# Fitting a minibinder to a molybdopterin synthase sulfur carrier subunit

How does a helical protein grip a surface made of strands and loops, where hydrophobic side chains lie among charges and backbone groups that need hydrogen bonds? That is the problem posed by this site on the molybdopterin synthase sulfur carrier subunit from Gammaproteobacteria. All structures and binding outcomes here are computed predictions, not measurements.

Target sequence: MLKVCLSGPLKGAADGAASVSINALTIRELLRKLVTQYPDMQHQLDDGIAVSVNGEIFRDSWSEEIPEGAEVFLLPRIQGG

Starting minibinder, 87 residues: SRELRRLRRRVERTEDPREVLRLHDRVIRIVEAAHRRGVRFTPRYLRSLRGLRDEARRDEPGITPQQLENYKFLLMGQISAAIRLIQ

Predicted structure:
């Protein structure tokens, strides 16, 4: 079970939650499950996000495996402006 | 790791983007020294740590409060990962 921490803009799509618990082995699975629980999150994904897994930042390569016990952070793409 | 925990607290508390950049540079120096001693940081971690600093330095002029919060959010996660690895 992973604790997924959400930055401010993403919290709105998750009913204000600062974090959510998701069981996933890859970033793709994590994002799919997140949208299943919070359908409005799809718009955030379409606009572009960054995923941090134990400090490693991914902007694509969603097939990447998530290590057991990883700290996961989601936020809008920093360079989106 | 005591220095890294102190740096993480300072990053969390400060609202000065230039201070966050100075703290980031100190984190990089600590991580690189540990890496030279054999602590296993992945290449992606090292690229992400340095890349975030470079992006933040470019964006620092006129940075918005939200951009600063996003930068701090990522940096604190990177420090936490280093704390676990450097024991």
């Amino acid at each position: 079970m992973l604790k997924v921490c959400l930055s401010g803009p993403l919290k709105g799509a998750a009913d204000g939650a600062a974090s959510v618990s998701i069981n996933a082995l890859t970033i793709r699975e994590l994002l799919r499950k997140l949208v299943t629980q919070y359908p409005d999150m799809q718009h955030q994904l379409d606009d572009g996000i960054a995923v941090s897994v134990n400090g490693e930042i991914f902007r694509d390569s969603w097939s990447e495996e998530i290590p057991e016990g990883a700290e996961v952070f989601l936020l809008p793409r920093i360079q989106g402006g | 790791s005591r220095e890294l925990r102190r740096l993480r607290r300072r990053v969390e508390r400060t609202e000065d983007p230039r201070e966050v950049l100075r703290l980031h540079d100190r984190v990089i120096r600590i991580v690189e020294a540990a890496h030279r001693r054999g602590v296993r940081f992945t290449p992606r971690y090292l690229r992400s740590l340095r890349g975030l600093r470079d992006e933040a330095r470019r964006d620092e002029p006129g940075i918005t409060p939200q951009q600063l919060e996003n930068y701090k959010f990522l940096l604190m996660g990177q420090i936490s990962a280093a704390i676990r690895l450097i024991q």

In the starting model, the binder's helix 3 lies along target residues G55 to R59, while helix 4 covers target C5, F73 and L75 and reaches N54 and E71. Each variant is built on the current lead, the best design so far, and compared with it.

## Q78->N

The Q78->N variant's engagement with the target likely fades sharply. Binder Q78, on helix 4, rests against target G55 and hydrogen-bonds to its backbone. With asparagine, the binder has no reliable placement. The amide survives but sits on a side chain one carbon shorter, so the probable trouble is reach.

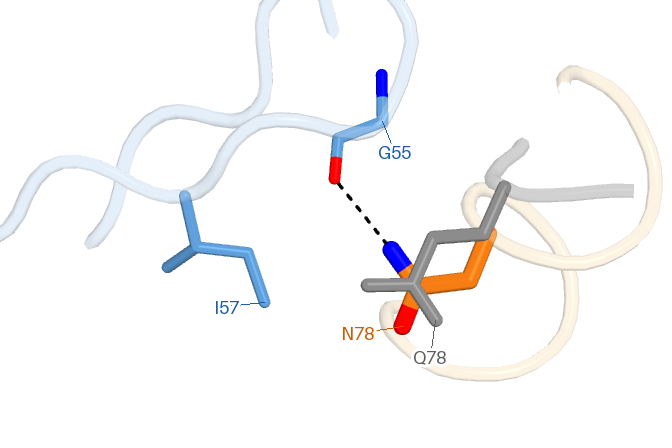
Q78->N near target G55 and I57, with the old side chain gray, the new one orange and target residues blue. Here and below, any dashes link polar atoms that lie close in one sampled model; the text counts only contacts that most of the models share.

## S48->F

S48->F is a large loss for predicted binding. Binder S48, on helix 3, nestles against target E56 and I57 and hydrogen-bonds to the I57 backbone. The variant finds no convincing fit, plausibly because phenylalanine cannot make that bond and needs far more room.

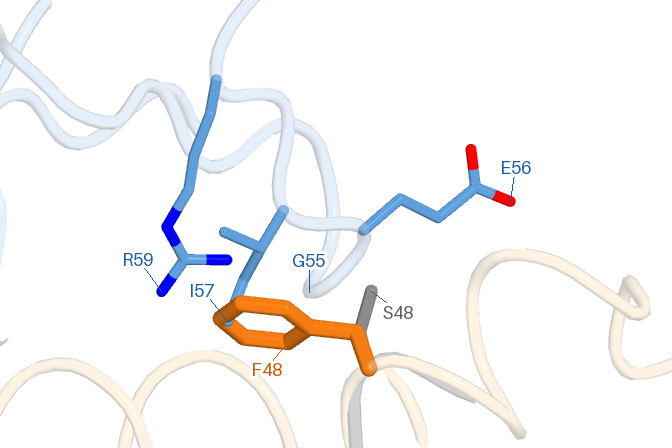
S48->F, laid onto the earlier design's pose, with target G55, E56, I57 and R59.

## T64->S/I86->M

Predicted affinity following T64->S/I86->M is roughly maintained. Both are binder loop positions with no lasting target contact before or after, which fits the indifference. Neither swap is kept.

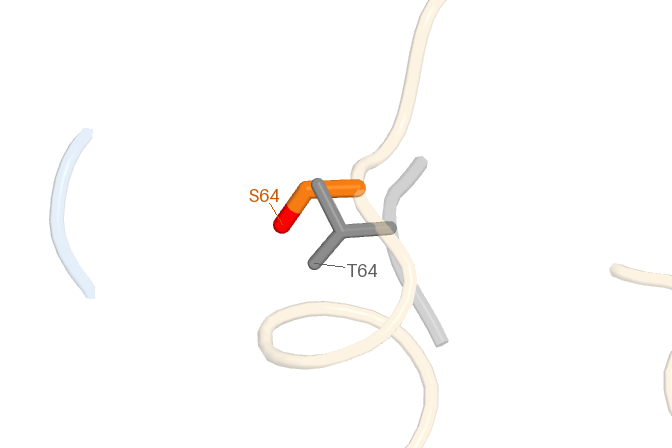
T64->S, with no target residue close enough to draw.

## R58->A/F73->W/L74->Y

In the R58->A/F73->W/L74->Y variant, modelled recognition of the target is much poorer. On helix 4, binder F73 covers target C5, L6, S7 and F73, while binder L74 meets target I57 and L75. Binder R58, on helix 3, has no stable contact. Enlarging two neighbors may overfill this hydrophobic patch, but the resulting complex is uncertain and no single swap can be blamed.

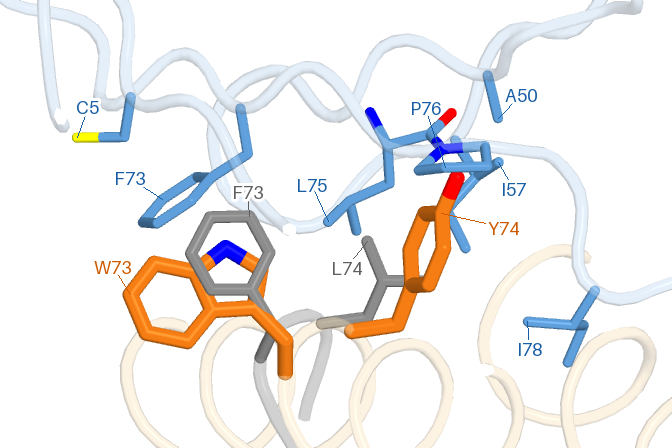
F73->W/L74->Y with target C5, A50, I57, F73, L75, P76 and I78.

## R44->K/Y45->H

R44->K/Y45->H is a steep predicted regression from the current lead. On helix 3, binder R44 lies against target E56 and F58, and binder Y45 against G55. The swaps look conservative, yet no dependable complex emerges. Lysine lacks arginine's flat guanidinium and histidine is smaller than tyrosine, so either could remove useful packing surface.

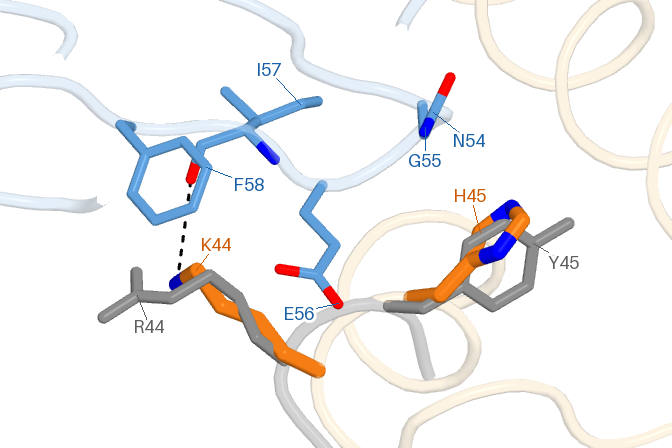
R44->K/Y45->H beside target N54 through F58.

## Y45->R/D59->T/Q66->M

With Y45->R/D59->T/Q66->M, engagement likely weakens greatly. In the current lead, binder Y45 covers target G55, D59 on helix 3 grazes target I78, and Q66 on helix 4 meets target P9. The variant cannot be placed with confidence. A second loss involving Y45 suggests its ring matters, though it changes in company both times.

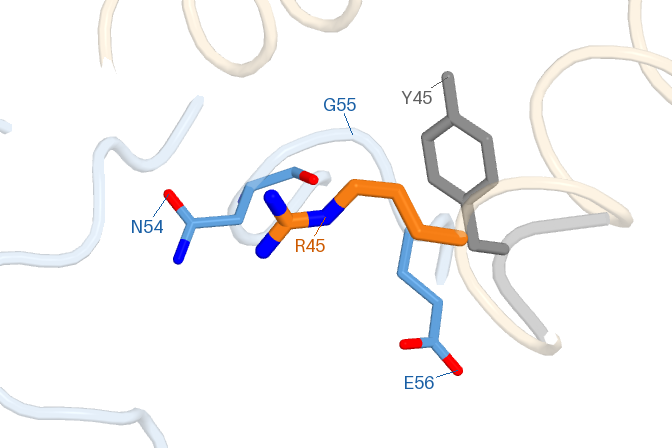
Y45->R near target N54, G55 and E56.

## I86->M

I86->M alone is predicted to be binding-neutral. Neither side chain at this binder loop position holds on to the target, so the starting design remains the current lead.

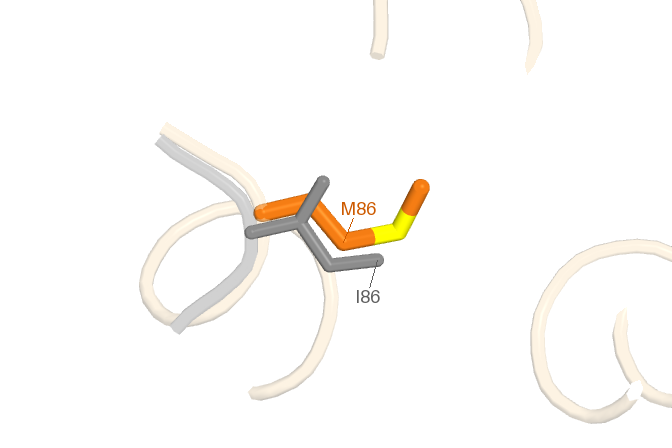
I86->M, with no target residue within drawing range.

## G77->A

Computed affinity following G77->A increases greatly. Binder G77, on helix 4, only brushes target G55 and F73, whereas alanine sits against the target's F73 ring. Its methyl probably fills a small gap, and alanine also favors a helix more than glycine does.

Contacts shift elsewhere too. Binder N70 and R84 gain hydrogen bonds to the backbone of target P76 and G69, respectively, binder Q66 moves from target P9 to I78, and binder S48 loses its packing against target E56. This variant becomes the current lead.

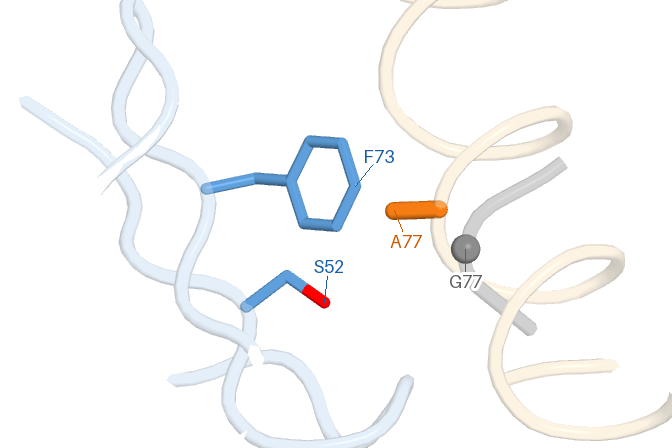
G77->A beside target S52 and F73.

## S48->D/N70->S

In the S48->D/N70->S variant, predicted recognition is better. Binder D48 keeps serine's packing and backbone hydrogen bond with target I57, suggesting that a short polar group suits this spot where phenylalanine does not. On helix 4, binder N70 had met target L75 and I78 and bonded to the P76 backbone; serine merely skims them. These contacts do not explain the gain. Both swaps are carried forward.

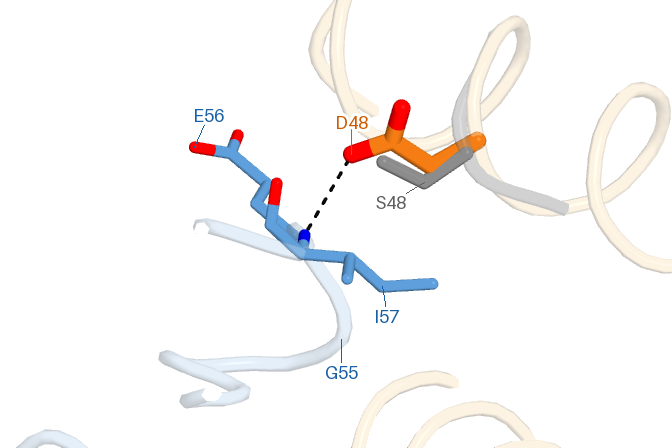
S48->D with target G55, E56 and I57.

## Q66->M

Q66->M brings essentially no predicted change from the current lead. Binder Q66 now only grazes target I78, and methionine settles against target P9 instead. That hydrophobic contact apparently adds little, and the swap is dropped.

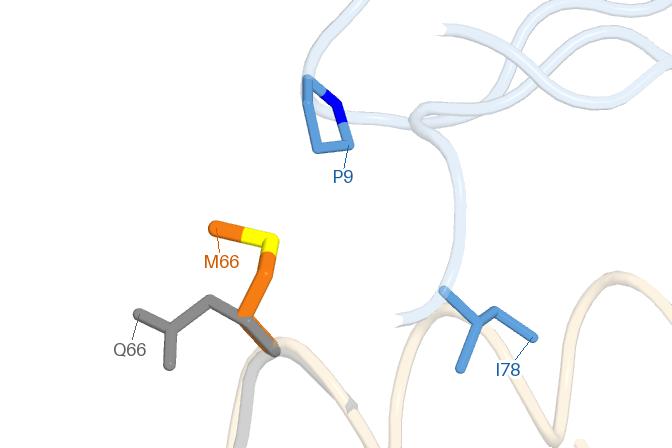
Q66->M with target P9 and I78.

## D48->R/Q67->T/A81->F

The D48->R/Q67->T/A81->F variant's hold on the target likely falls off steeply. Binder D48 had bonded to the target's I57 backbone, while on helix 4, Q67 brushed target I78 and G80 and A81 met target N54. No trustworthy arrangement remains. A long, positive arginine at 48 is a reasonable suspect, given phenylalanine's result there, but the other swaps may contribute.

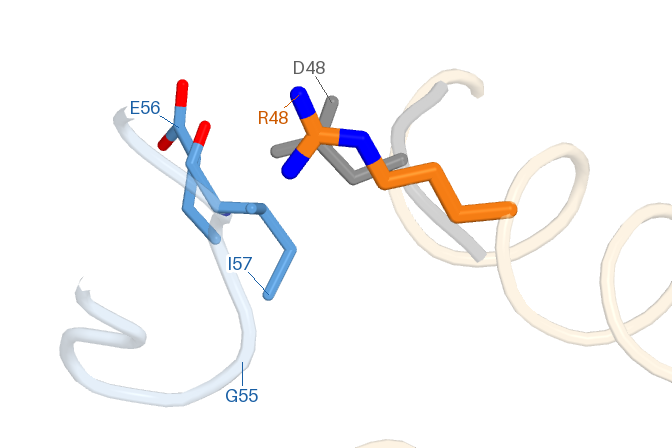
D48->R near target G55, E56 and I57.

## Q66->R/Y71->F

Q66->R/Y71->F is about neutral for modelled binding. Binder residue 66 trades a glancing contact with target I78 for one with P76. Binder Y71, on helix 4, has no persistent contact, whereas phenylalanine leans on target I78. The pairing is chemically sensible but brings no net benefit here, and neither swap is retained.

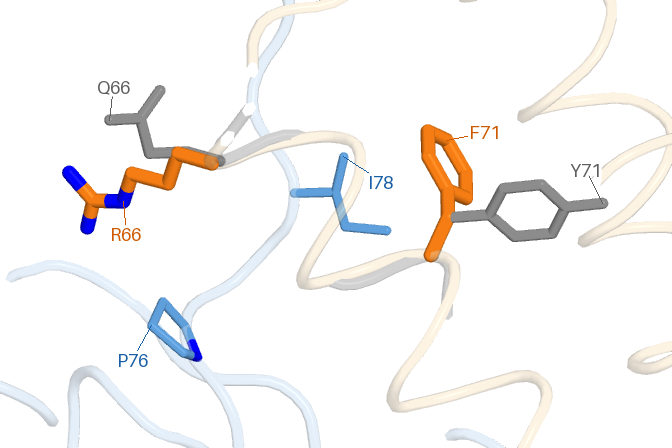
Q66->R/Y71->F with target P76 and I78.

## S70->E/F73->M

Expected affinity following S70->E/F73->M decreases sharply. The binder's F73 ring spans target L6, S7, F73 and L75, but methionine keeps only S7 and L75. Binder E70 presses against target I78, which serine touched lightly. Lost aromatic coverage and a charge beside a hydrophobic residue could both be costly.

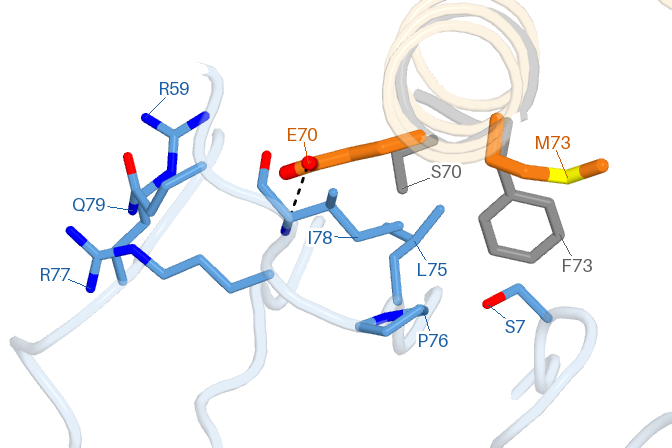
S70->E/F73->M with target S7, R59 and L75 through Q79.

## E12->Q

In the E12->Q variant, predicted recognition is intact. This binder position, on helix 1, makes no sustained target contact with or without its charge. The current lead stands.

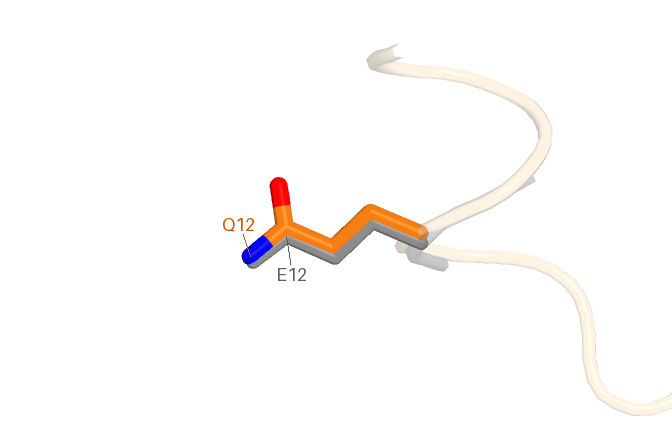
E12->Q, with no target residue near enough to show.

## D59->F/Q78->N

D59->F/Q78->N is a major computed regression from the current lead. Binder residue 59 exchanges contact with target G80 for I78. Binder N78 loses glutamine's hydrogen bond to the target's G55 backbone and scarcely reaches that residue. Since Q78->N alone was very damaging, the shortened amide is the likelier cause.

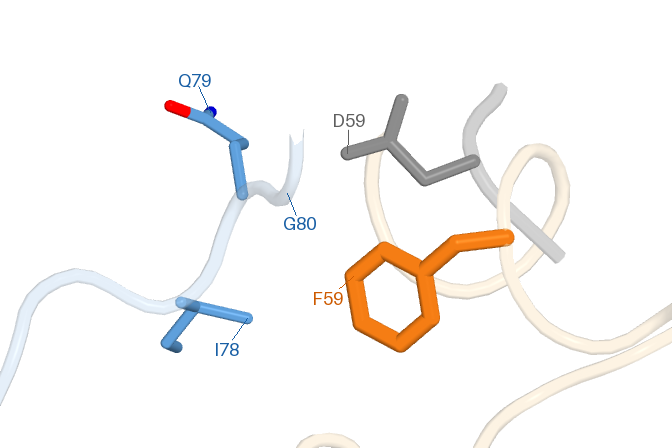
D59->F beside target I78, Q79 and G80.

## Q66->M/F73->I/A77->V

With Q66->M/F73->I/A77->V, engagement likely drops a long way. Binder F73 and A77 both bear on target F73 in the current lead, and the variant has no well-defined binding mode. Q66->M was neutral alone, which points to the other swaps. Isoleucine removes the broad ring, valine may overfill the space alanine fits, and both are beta-branched, which can be awkward in a helix.

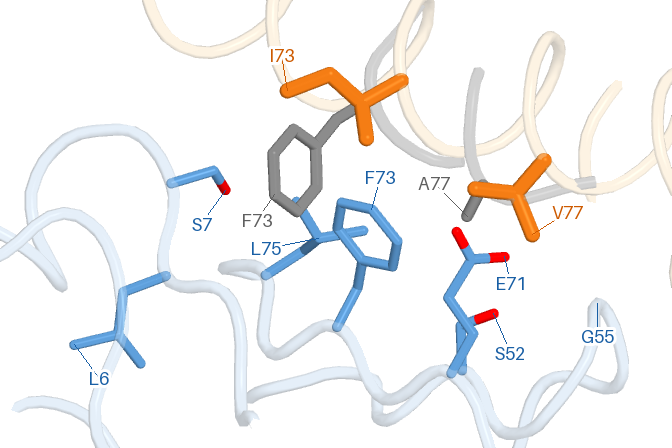
F73->I/A77->V with target L6, S7, S52, G55, E71, F73 and L75.

## E69->D/L74->Y

E69->D/L74->Y is a loss for predicted binding. Shortening binder E69, on helix 4, removes its contact with target P9. Binder Y74 keeps leucine's partners, target I57 and L75, adds A50 and I78, and bonds to the P76 backbone.

Meanwhile, binder F73 leaves target L6, F73 and L75 for G8 and P76, and binder S80 picks up target F73. The tyrosine may be winning its contacts by displacing a more valuable neighbor, though its effect is not isolated.

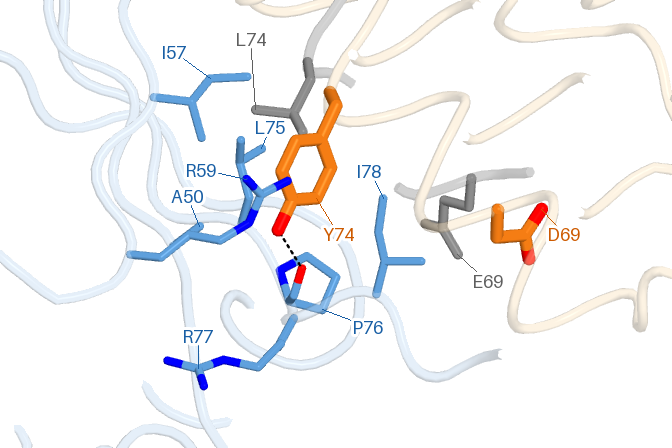
E69->D/L74->Y with target A50, I57, R59 and L75 through I78.

## D59->F/Y71->F/A81->Y

Modelled affinity following D59->F/Y71->F/A81->Y increases. Binder F59 keeps aspartate's contact with target G80 and adds I78, which binder F71 also meets where tyrosine did not. Binder Y81 stays against target N54, as alanine did, and gains a backbone hydrogen bond with target E71, against which binder R84 now packs too.

Sheltering the hydrophobic I78 of the target with two rings is a plausible benefit, but no swap can claim the credit alone. All three enter the current lead.

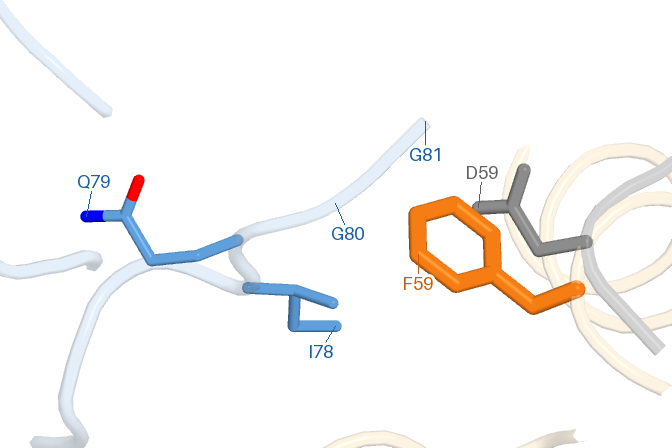
D59->F with target I78, Q79, G80 and G81.

## Y81->Q

In the Y81->Q variant, computed recognition is about unchanged. Binder Q81 still lies against target N54 but lacks the backbone bond with E71. Binder R84 gives up packing against target E71 and gains a hydrogen bond to N54, perhaps in compensation. An aromatic ring at 81 thus seems dispensable, though the swap is not adopted.

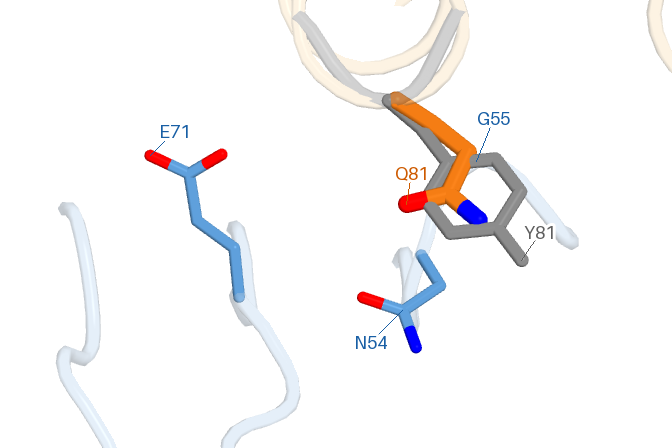
Y81->Q near target N54, G55 and E71.

## The resulting design: S48->D/D59->F/N70->S/Y71->F/G77->A/A81->Y

The best design overall carries these six swaps. It is predicted to bind far better than the start, with a confidently modelled interface.

Final sequence: SRELRRLRRRVERTEDPREVLRLHDRVIRIVEAAHRRGVRFTPRYLRDLRGLRDEARRFEPGITPQQLESFKFLLMAQISYAIRLIQ

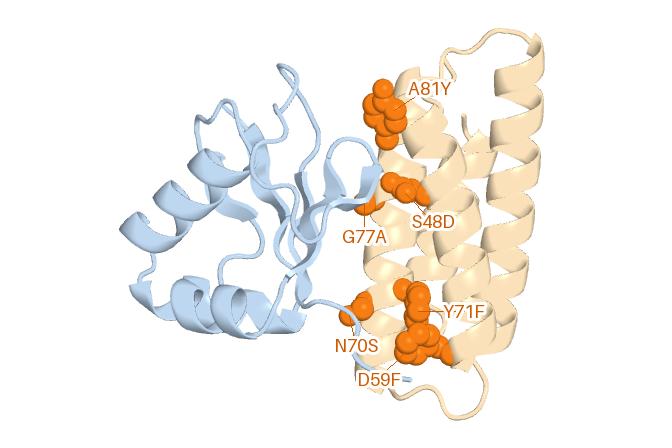
The whole final complex, with the target pale blue, the binder pale orange and side chains that differ from the start as orange spheres.

## What this target wants from a binder

The predictions favor a closely fitted hydrophobic face on binder helix 4: phenylalanine at 73 across target C5, L6, S7, F73 and L75, leucine at 74 against target I57 and L75, and alanine at 77 against target F73. That alanine is the clearest individual gain.

Alongside, they favor polar groups of the proper length to meet the target's backbone: glutamine at binder 78 for G55, and a short residue such as aspartate or serine at binder 48 for I57. Binder R44 and Y45 appear worth keeping, although they are only changed in combinations. Binder T42, E55 and R84 pair with target E56, R59 and E71, respectively, but are never varied. Phenylalanines at binder 59 and 71 appear to suit target I78, while binder 66 and 81 allow some variety.

The predictions argue against shortening binder Q78 or placing bulk at 48. On the less direct evidence of combined swaps, they also discourage replacing binder F73 or enlarging L74 or A77, even when the larger side chain gains contacts of its own.